Minibinder design against a Thermoprotei dinitrogenase iron-molybdenum cofactor biosynthesis domain-containing protein

Target sequence: MKVAAPVAKRGKELLLFPHFGRAPYFAFAEVEEGKVISVEVVENSYKEHEHGRGGGVLGLILSRKPECLVALGMGERAFEQLAEEGVKVYFYPSKEGEMPPFEQAIEAVVSGKLKEATEAVEAEEEHRGHHNRNEE

Starting binder, 68 residues: NGFMSKEEYYDAMMDLKHEARQNGLSEEQMERIDEQFFEVLLAMQKGDPKYKKLFEEFKELVEKLIAQ

Folding the sequences together gives this model.
Amino acid sequence: MKVAAPVAKRGKELLLFPHFGRAPYFAFAEVEEGKVISVEVVENSYKEHEHGRGGGVLGLILSRKPECLVALGMGERAFEQLAEEGVKVYFYPSKEGEMPPFEQAIEAVVSGKLKEATEAVEAEEEHRGHHNRNEE
Amino acid sequence: NGFMSKEEYYDAMMDLKHEARQNGLSEEQMERIDEQFFEVLLAMQKGDPKYKKLFEEFKELVEKLIAQ
Repeated sequence: MKVAAPVAKRGKELLLFPHFGRAPYFAFAEVEEGKVISVEVVENSYKEHEHGRGGGVLGLILSRKPECLVALGMGERAFEQLAEEGVKVYFYPSKEGEMPPFEQAIEAVVSGKLKEATEAVEAEEEHRGHHNRNEE
Repeated sequence: NGFMSKEEYYDAMMDLKHEARQNGLSEEQMERIDEQFFEVLLAMQKGDPKYKKLFEEFKELVEKLIAQ
């Protein structure tokens, strides 16, 4: 099973990053028999997520064919596109301002402690006062 | 920096990190950059105004490492 997550790096640690499209990295964990057997970490060089398009970030994620994605939040459009492509989305509970360890989020997904999301959860509205969410 | 939006701070941080990579810094140097990058992000996420000072420290670190 392959699980994706938006992450930041703190030294060797991977931590969930709250803004899905702005994450400095995306991590892809291969999980077998409830154990993480490998992790690919991919740098996010895209800044276009604030333009409501996300094609670069979503393309990066979908090209790795993750079965699941765990995040702290994401915009409604990104959620809908992932769900349309068959990616199961999970939101990891956290206190505002926290970045939980990536490994703990993966364990929560694979152990069945998280419910698959049916709608987006967003920590704050991106682009309020700059432009609308759906483009340009 | 009094008028930089949160979005502009983030974009500047990503630009600086990209510039560091283009300058071929070592893995150890990039880990130092990522560590300070994380501290700015954490403060920004919490709404802690110290993130602006942490950003200036991040910028100085990146510029110092590139200039060496």

The site combined target strands carrying R10, L15, Y25 and E43 with loops carrying F17, P18, R22, P24, K47, G97 and M99. Two binder helices lay against it. Helix 1 began with salt bridges to target R22, E43 and K47, while helix 2 supplied most of the hydrophobic packing. All structures and binding effects described here were computed, not measured. Each step altered the working design, meaning the best binder so far.

In step 1, K17->V with D34->W was predicted to impair binding. Binder K17 in helix 1 and D34 in helix 2 had both hydrogen-bonded to target Y25, and K17 had also paired with target E43. The hydrophobic replacements could not reproduce that polar network, which may explain why no reliable binding mode emerged. The pair was dropped.

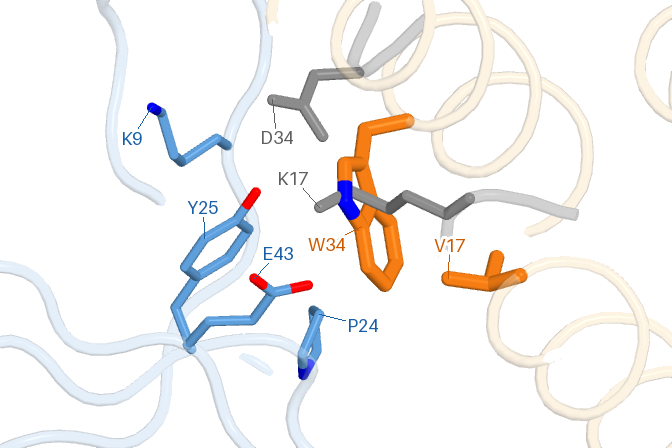
K17->V and D34->W near target Y25 and E43, with old side chains gray, new ones orange and target residues blue. Throughout, dashed lines are the polar contacts of just the one model drawn; the text follows the consensus of the predictions, so the two can differ.

Step 2, L42->R with Q45->G, was predicted to match the working design and was not kept. In helix 2, leucine's packing on target M99 gave way to a positive charge near target R10. Glycine only grazed the loop where glutamine had rested on target P18 and G97. These contacts do not explain the even result.

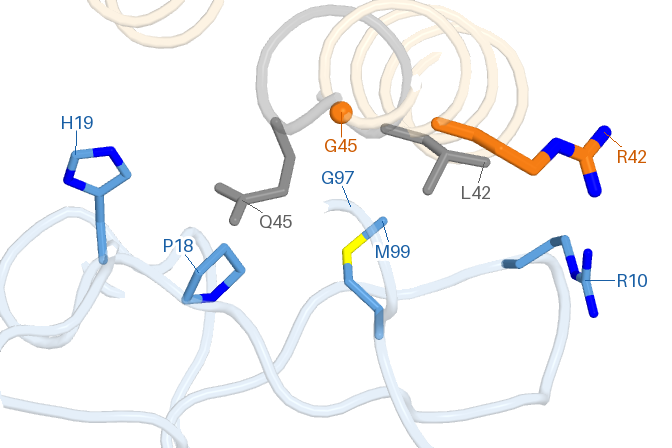
L42->R and Q45->G near target R10, P18, G97 and M99.

Under D11->E in step 3, the modelled interface became neither stronger nor weaker. The helix 1 aspartate had only brushed target R22, and the longer glutamate found no lasting partner, so little seemed at stake in this pose. D11 stayed.

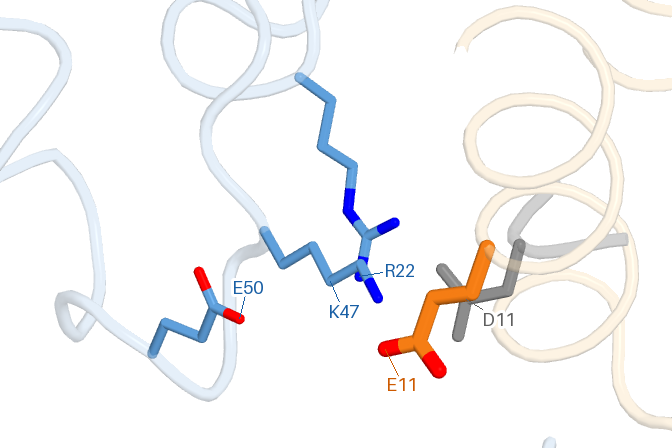
D11->E near target R22, K47 and E50.

With D11->A, D34->L and F38->S in step 4, predicted binding deteriorated sharply, and the variant was discarded. The changes removed D34's hydrogen-bonding group from target Y25 and F38's ring from target R10, L15 and M99. No dependable pose remained, and no single change could be blamed.

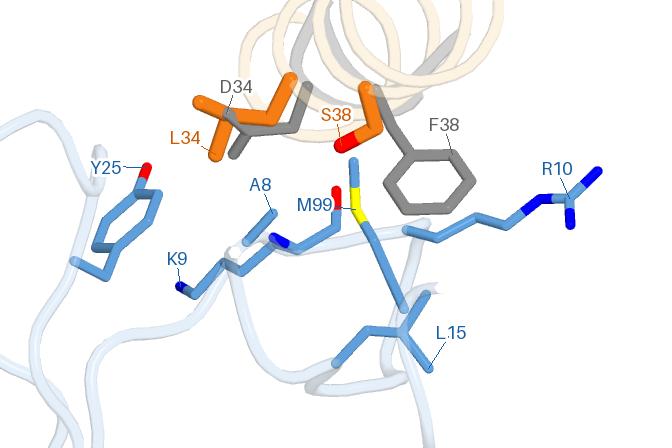
D34->L and F38->S, overlaid on the earlier pose, near target R10, L15, Y25 and M99.

In step 5, Y10->L was predicted to improve binding, and it entered the working design. Leucine kept tyrosine's packing on target F17 and R22, though it lost the hydrogen bond to the R22 backbone. The binder shifted, bringing its M14 against target N44 and easing its D34 off the target Y25 ring. The smaller side chain may have let helix 1 settle better.

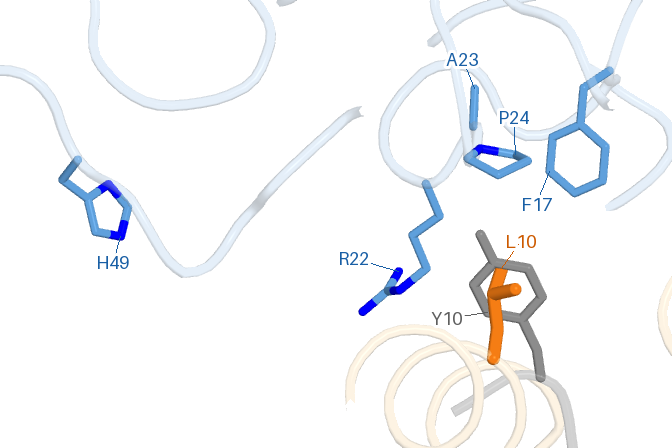
Y10->L beside target F17, R22 and P24.

Step 6, L10->T with D34->F, was a large predicted regression and was abandoned. Threonine offered less greasy surface to target F17 and R22, and phenylalanine could not hydrogen-bond to target Y25. Either might account for the lack of a credible pose.

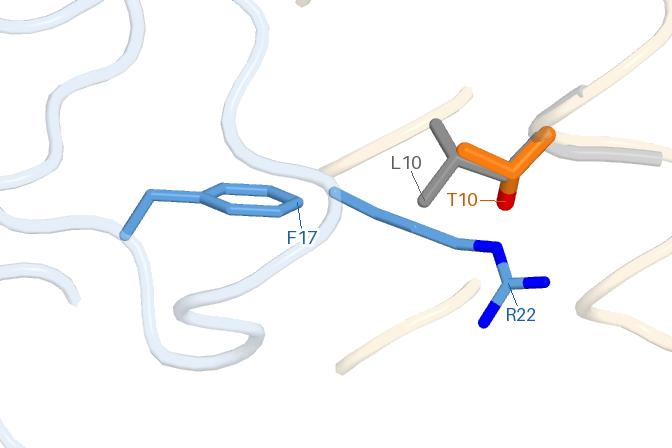
L10->T, overlaid on the earlier pose, beside target F17 and R22.

Under F38->E in step 7, the modelled interface became stronger, and the change was adopted. The ring had covered target A8, K9, R10, L15 and M99. Glutamate instead lay along target K9 and hydrogen-bonded to the target G11 backbone, plausibly suiting this lysine- and arginine-rich edge. Binder H18 and L42 gained packing on target S45 and R10 respectively, although binder D34 lost its hydrogen bond to target Y25.

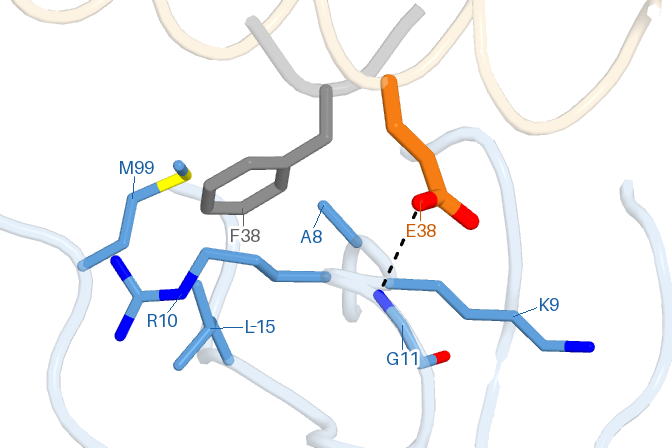
F38->E near target K9, R10, G11, L15 and M99.

With D11->N and H18->Y in step 8, predicted binding declined, so neither was retained. By now binder D11 formed a salt bridge with target R22, which neutral asparagine reduced to a hydrogen bond. Further along helix 1, tyrosine leaned on target K47 where histidine had met target S45. The lost charge was a possible cause.

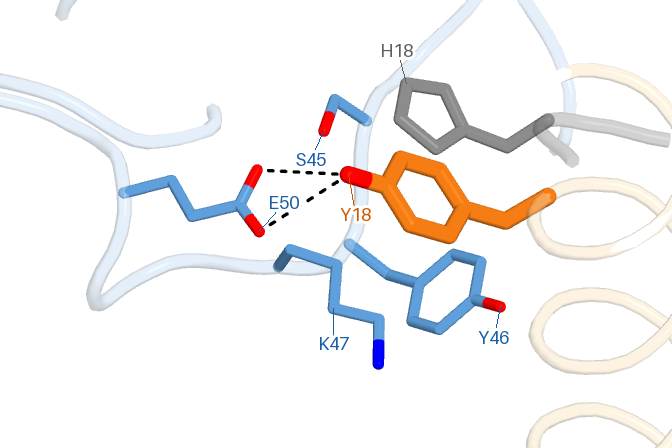
H18->Y near target S45, Y46 and K47.

In step 9, L42->S was predicted to impair binding severely, and leucine stayed. It had packed on target R10, whereas serine made no sustained contact, and binder Q45 also left target F17. Since arginine had been tolerated here in step 2, the position seemed to need reach more than strict hydrophobicity.

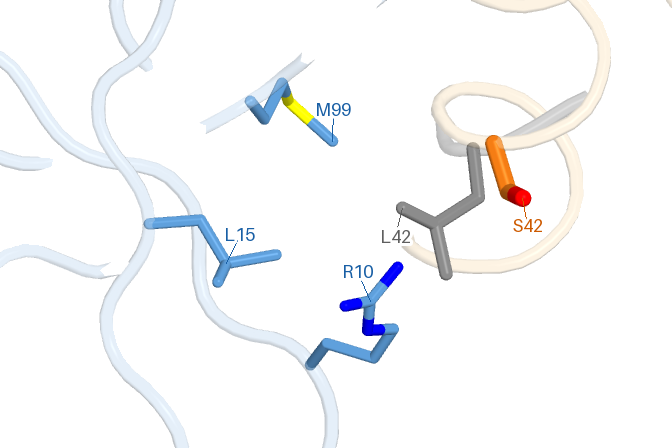
L42->S near target R10, L15 and M99.

Step 10, L10->M with Q45->M, came out about level with the working design in predicted binding and was set aside. M10 covered target F17 and R22 as leucine had, and M45 added target P18 to its contacts with F17 and M99. Binder D11 and H18 lost packing, perhaps offsetting that gain.

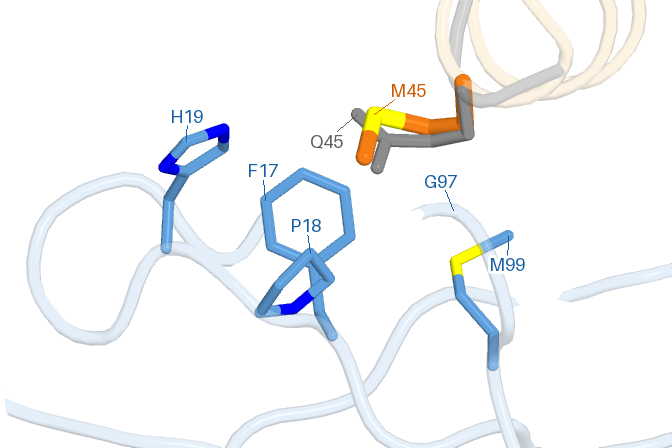
Q45->M near target F17, P18 and M99.

Under E38->M and L42->F in step 11, the modelled interface became much weaker, and both were rejected. Methionine gave up the bond to the target G11 backbone and moved onto target P24 and Y25, while phenylalanine spread over target R10, L15 and M99. The pose shifted, suggesting that two large hydrophobic groups a turn apart displaced helix 2.

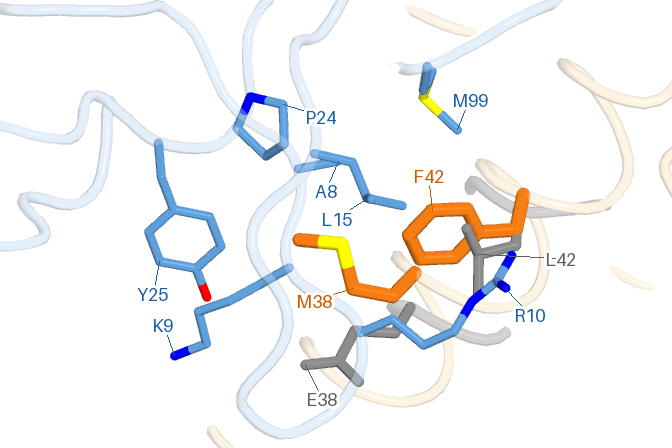
E38->M and L42->F near target R10, L15, P24, Y25 and M99.

With D11->S in step 12, predicted binding fell, and aspartate remained. Serine hydrogen-bonded to target R22 but lost both the packing and the salt bridge. Made alone, this change supported the inference from step 8 that negative charge mattered here in this pose.

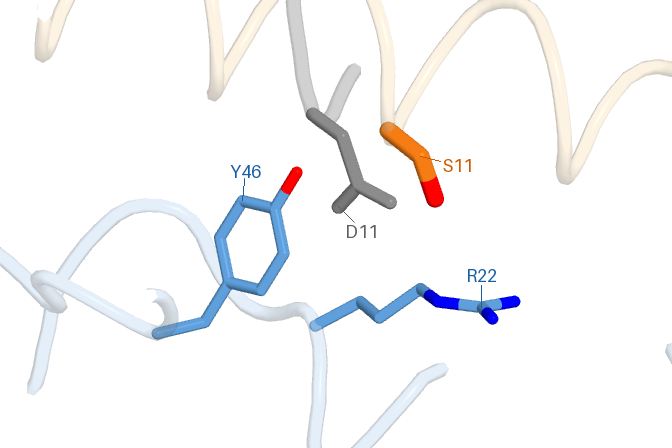
D11->S near target R22 and Y46.

In step 13, L10->F with E38->S was predicted to weaken binding greatly and went no further. Phenylalanine left target F17 for K47 and E48 while still touching R22, and serine lost the bond to target G11. The binder shifted, breaking its D11 salt bridge to target R22. An aromatic ring may have fitted position 10 poorly, though this pair could not establish that.

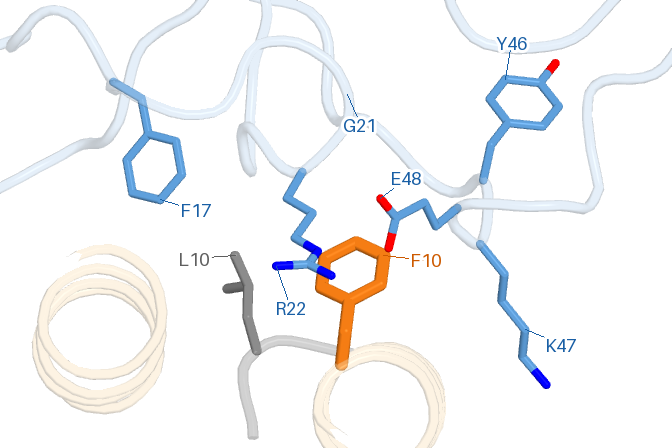
L10->F near target F17, R22, K47 and E48.

Step 14, E7->M with E38->V, was a predicted improvement and became the working design. In helix 1, methionine added target H19 to the existing packing on R22. Valine traded the bond to target G11 for packing on target R10 and M99. In the shifted pose, binder L10 reached target H19 and binder K17 packed on target Y25. Added nonpolar contact may have helped, but the two contributions were not separated.

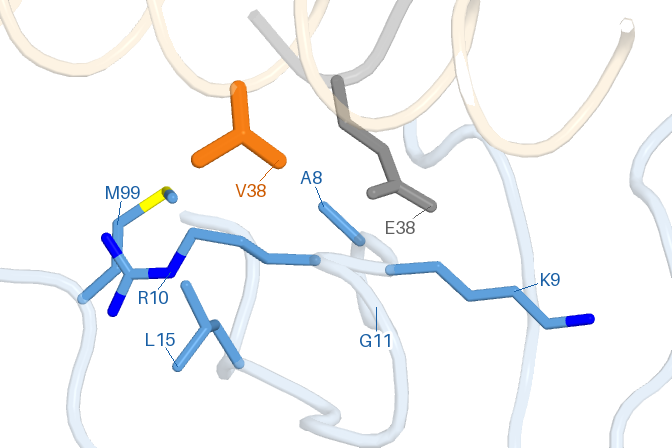
E38->V near target K9, R10, G11 and M99.

Under M14->L and Q45->E in step 15, the modelled interface strengthened, and both were carried forward. Leucine in helix 1 retained target P24 and added R22. Glutamate gave up target P18, stayed on G97 and hydrogen-bonded to H19, a natural partner for a carboxylate. Either change could have driven the gain.

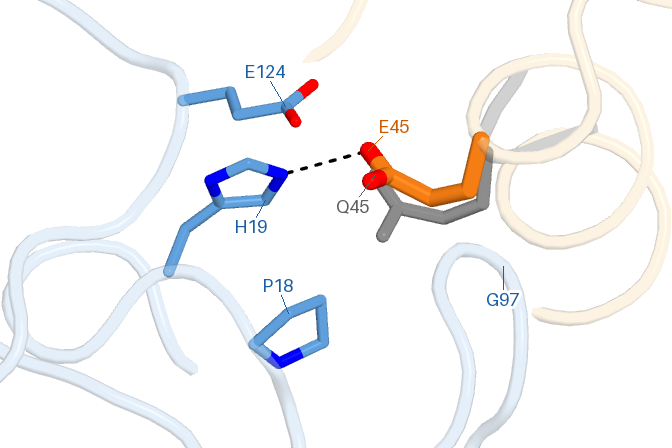
Q45->E near target P18, H19 and G97.

With L42->F and K46->A in step 16, predicted binding worsened, and the pair was dropped. The ring added target L15 to M99, but binder V38 lost target M99 and binder L41 lost target P18. Alanine removed only a faint touch on target G97. As in step 11, phenylalanine may have crowded its neighbours.

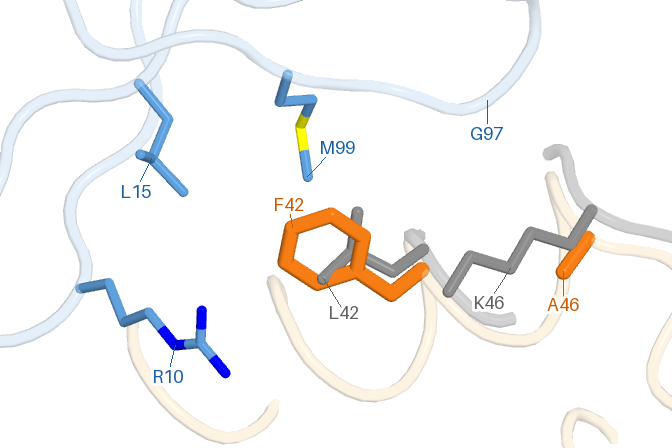
L42->F and K46->A near target L15, G97 and M99.

In step 17, K6->P, L41->F and K46->R together were predicted to improve binding, and all were kept. Position 6 had no persistent target contact with either residue. F41 preserved leucine's packing on target F17, P18 and M99 and extended it to H19. R46 packed on target G97 and hydrogen-bonded to its backbone, while binder E45 lost its packing there. The new helix 2 contacts were plausible contributors, though neither was tested alone.

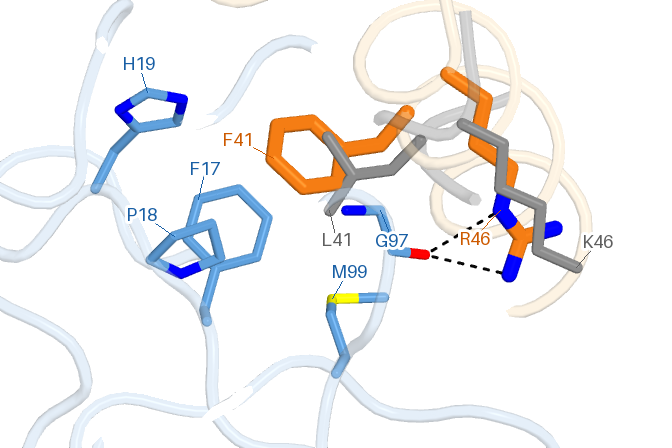
L41->F and K46->R near target F17, P18, H19, G97 and M99.

That design was the overall best, with a confidently modelled interface and far better predicted binding than the start. It carried K6->P, E7->M, Y10->L, M14->L, F38->V, L41->F, Q45->E and K46->R.

Final binder: NGFMSPMEYLDAMLDLKHEARQNGLSEEQMERIDEQFVEVFLAMERGDPKYKKLFEEFKELVEKLIAQ

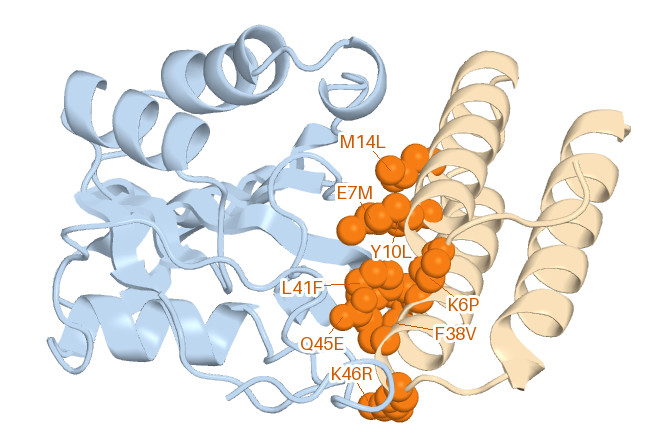
The final complex, with the target pale blue, the binder pale orange and side chains differing from the start as orange spheres.

Overall, the predictions favored a nonpolar centre ringed by charged partners. Flexible aliphatic side chains at binder positions 7, 10 and 14 covered target F17, H19, R22 and P24, while binder F37 and F41 lay on the F17 patch. Position 38 did well with glutamate or valine in place of its ring, and position 42 with leucine against target M99. Around the edge, the favored design paired binder D11 with target R22, D15 with target K47, K17 and R21 with target E43, K17 and D34 with target Y25, and R46 with the target G97 backbone.

The clearest things the predictions disfavored were serine at 42 and loss of charge at 11 once its salt bridge had formed. Hydrophobic residues at 17 or 34, phenylalanine at 42 and serine at 38 also fared badly, but only ever alongside other changes, so those warnings were less certain.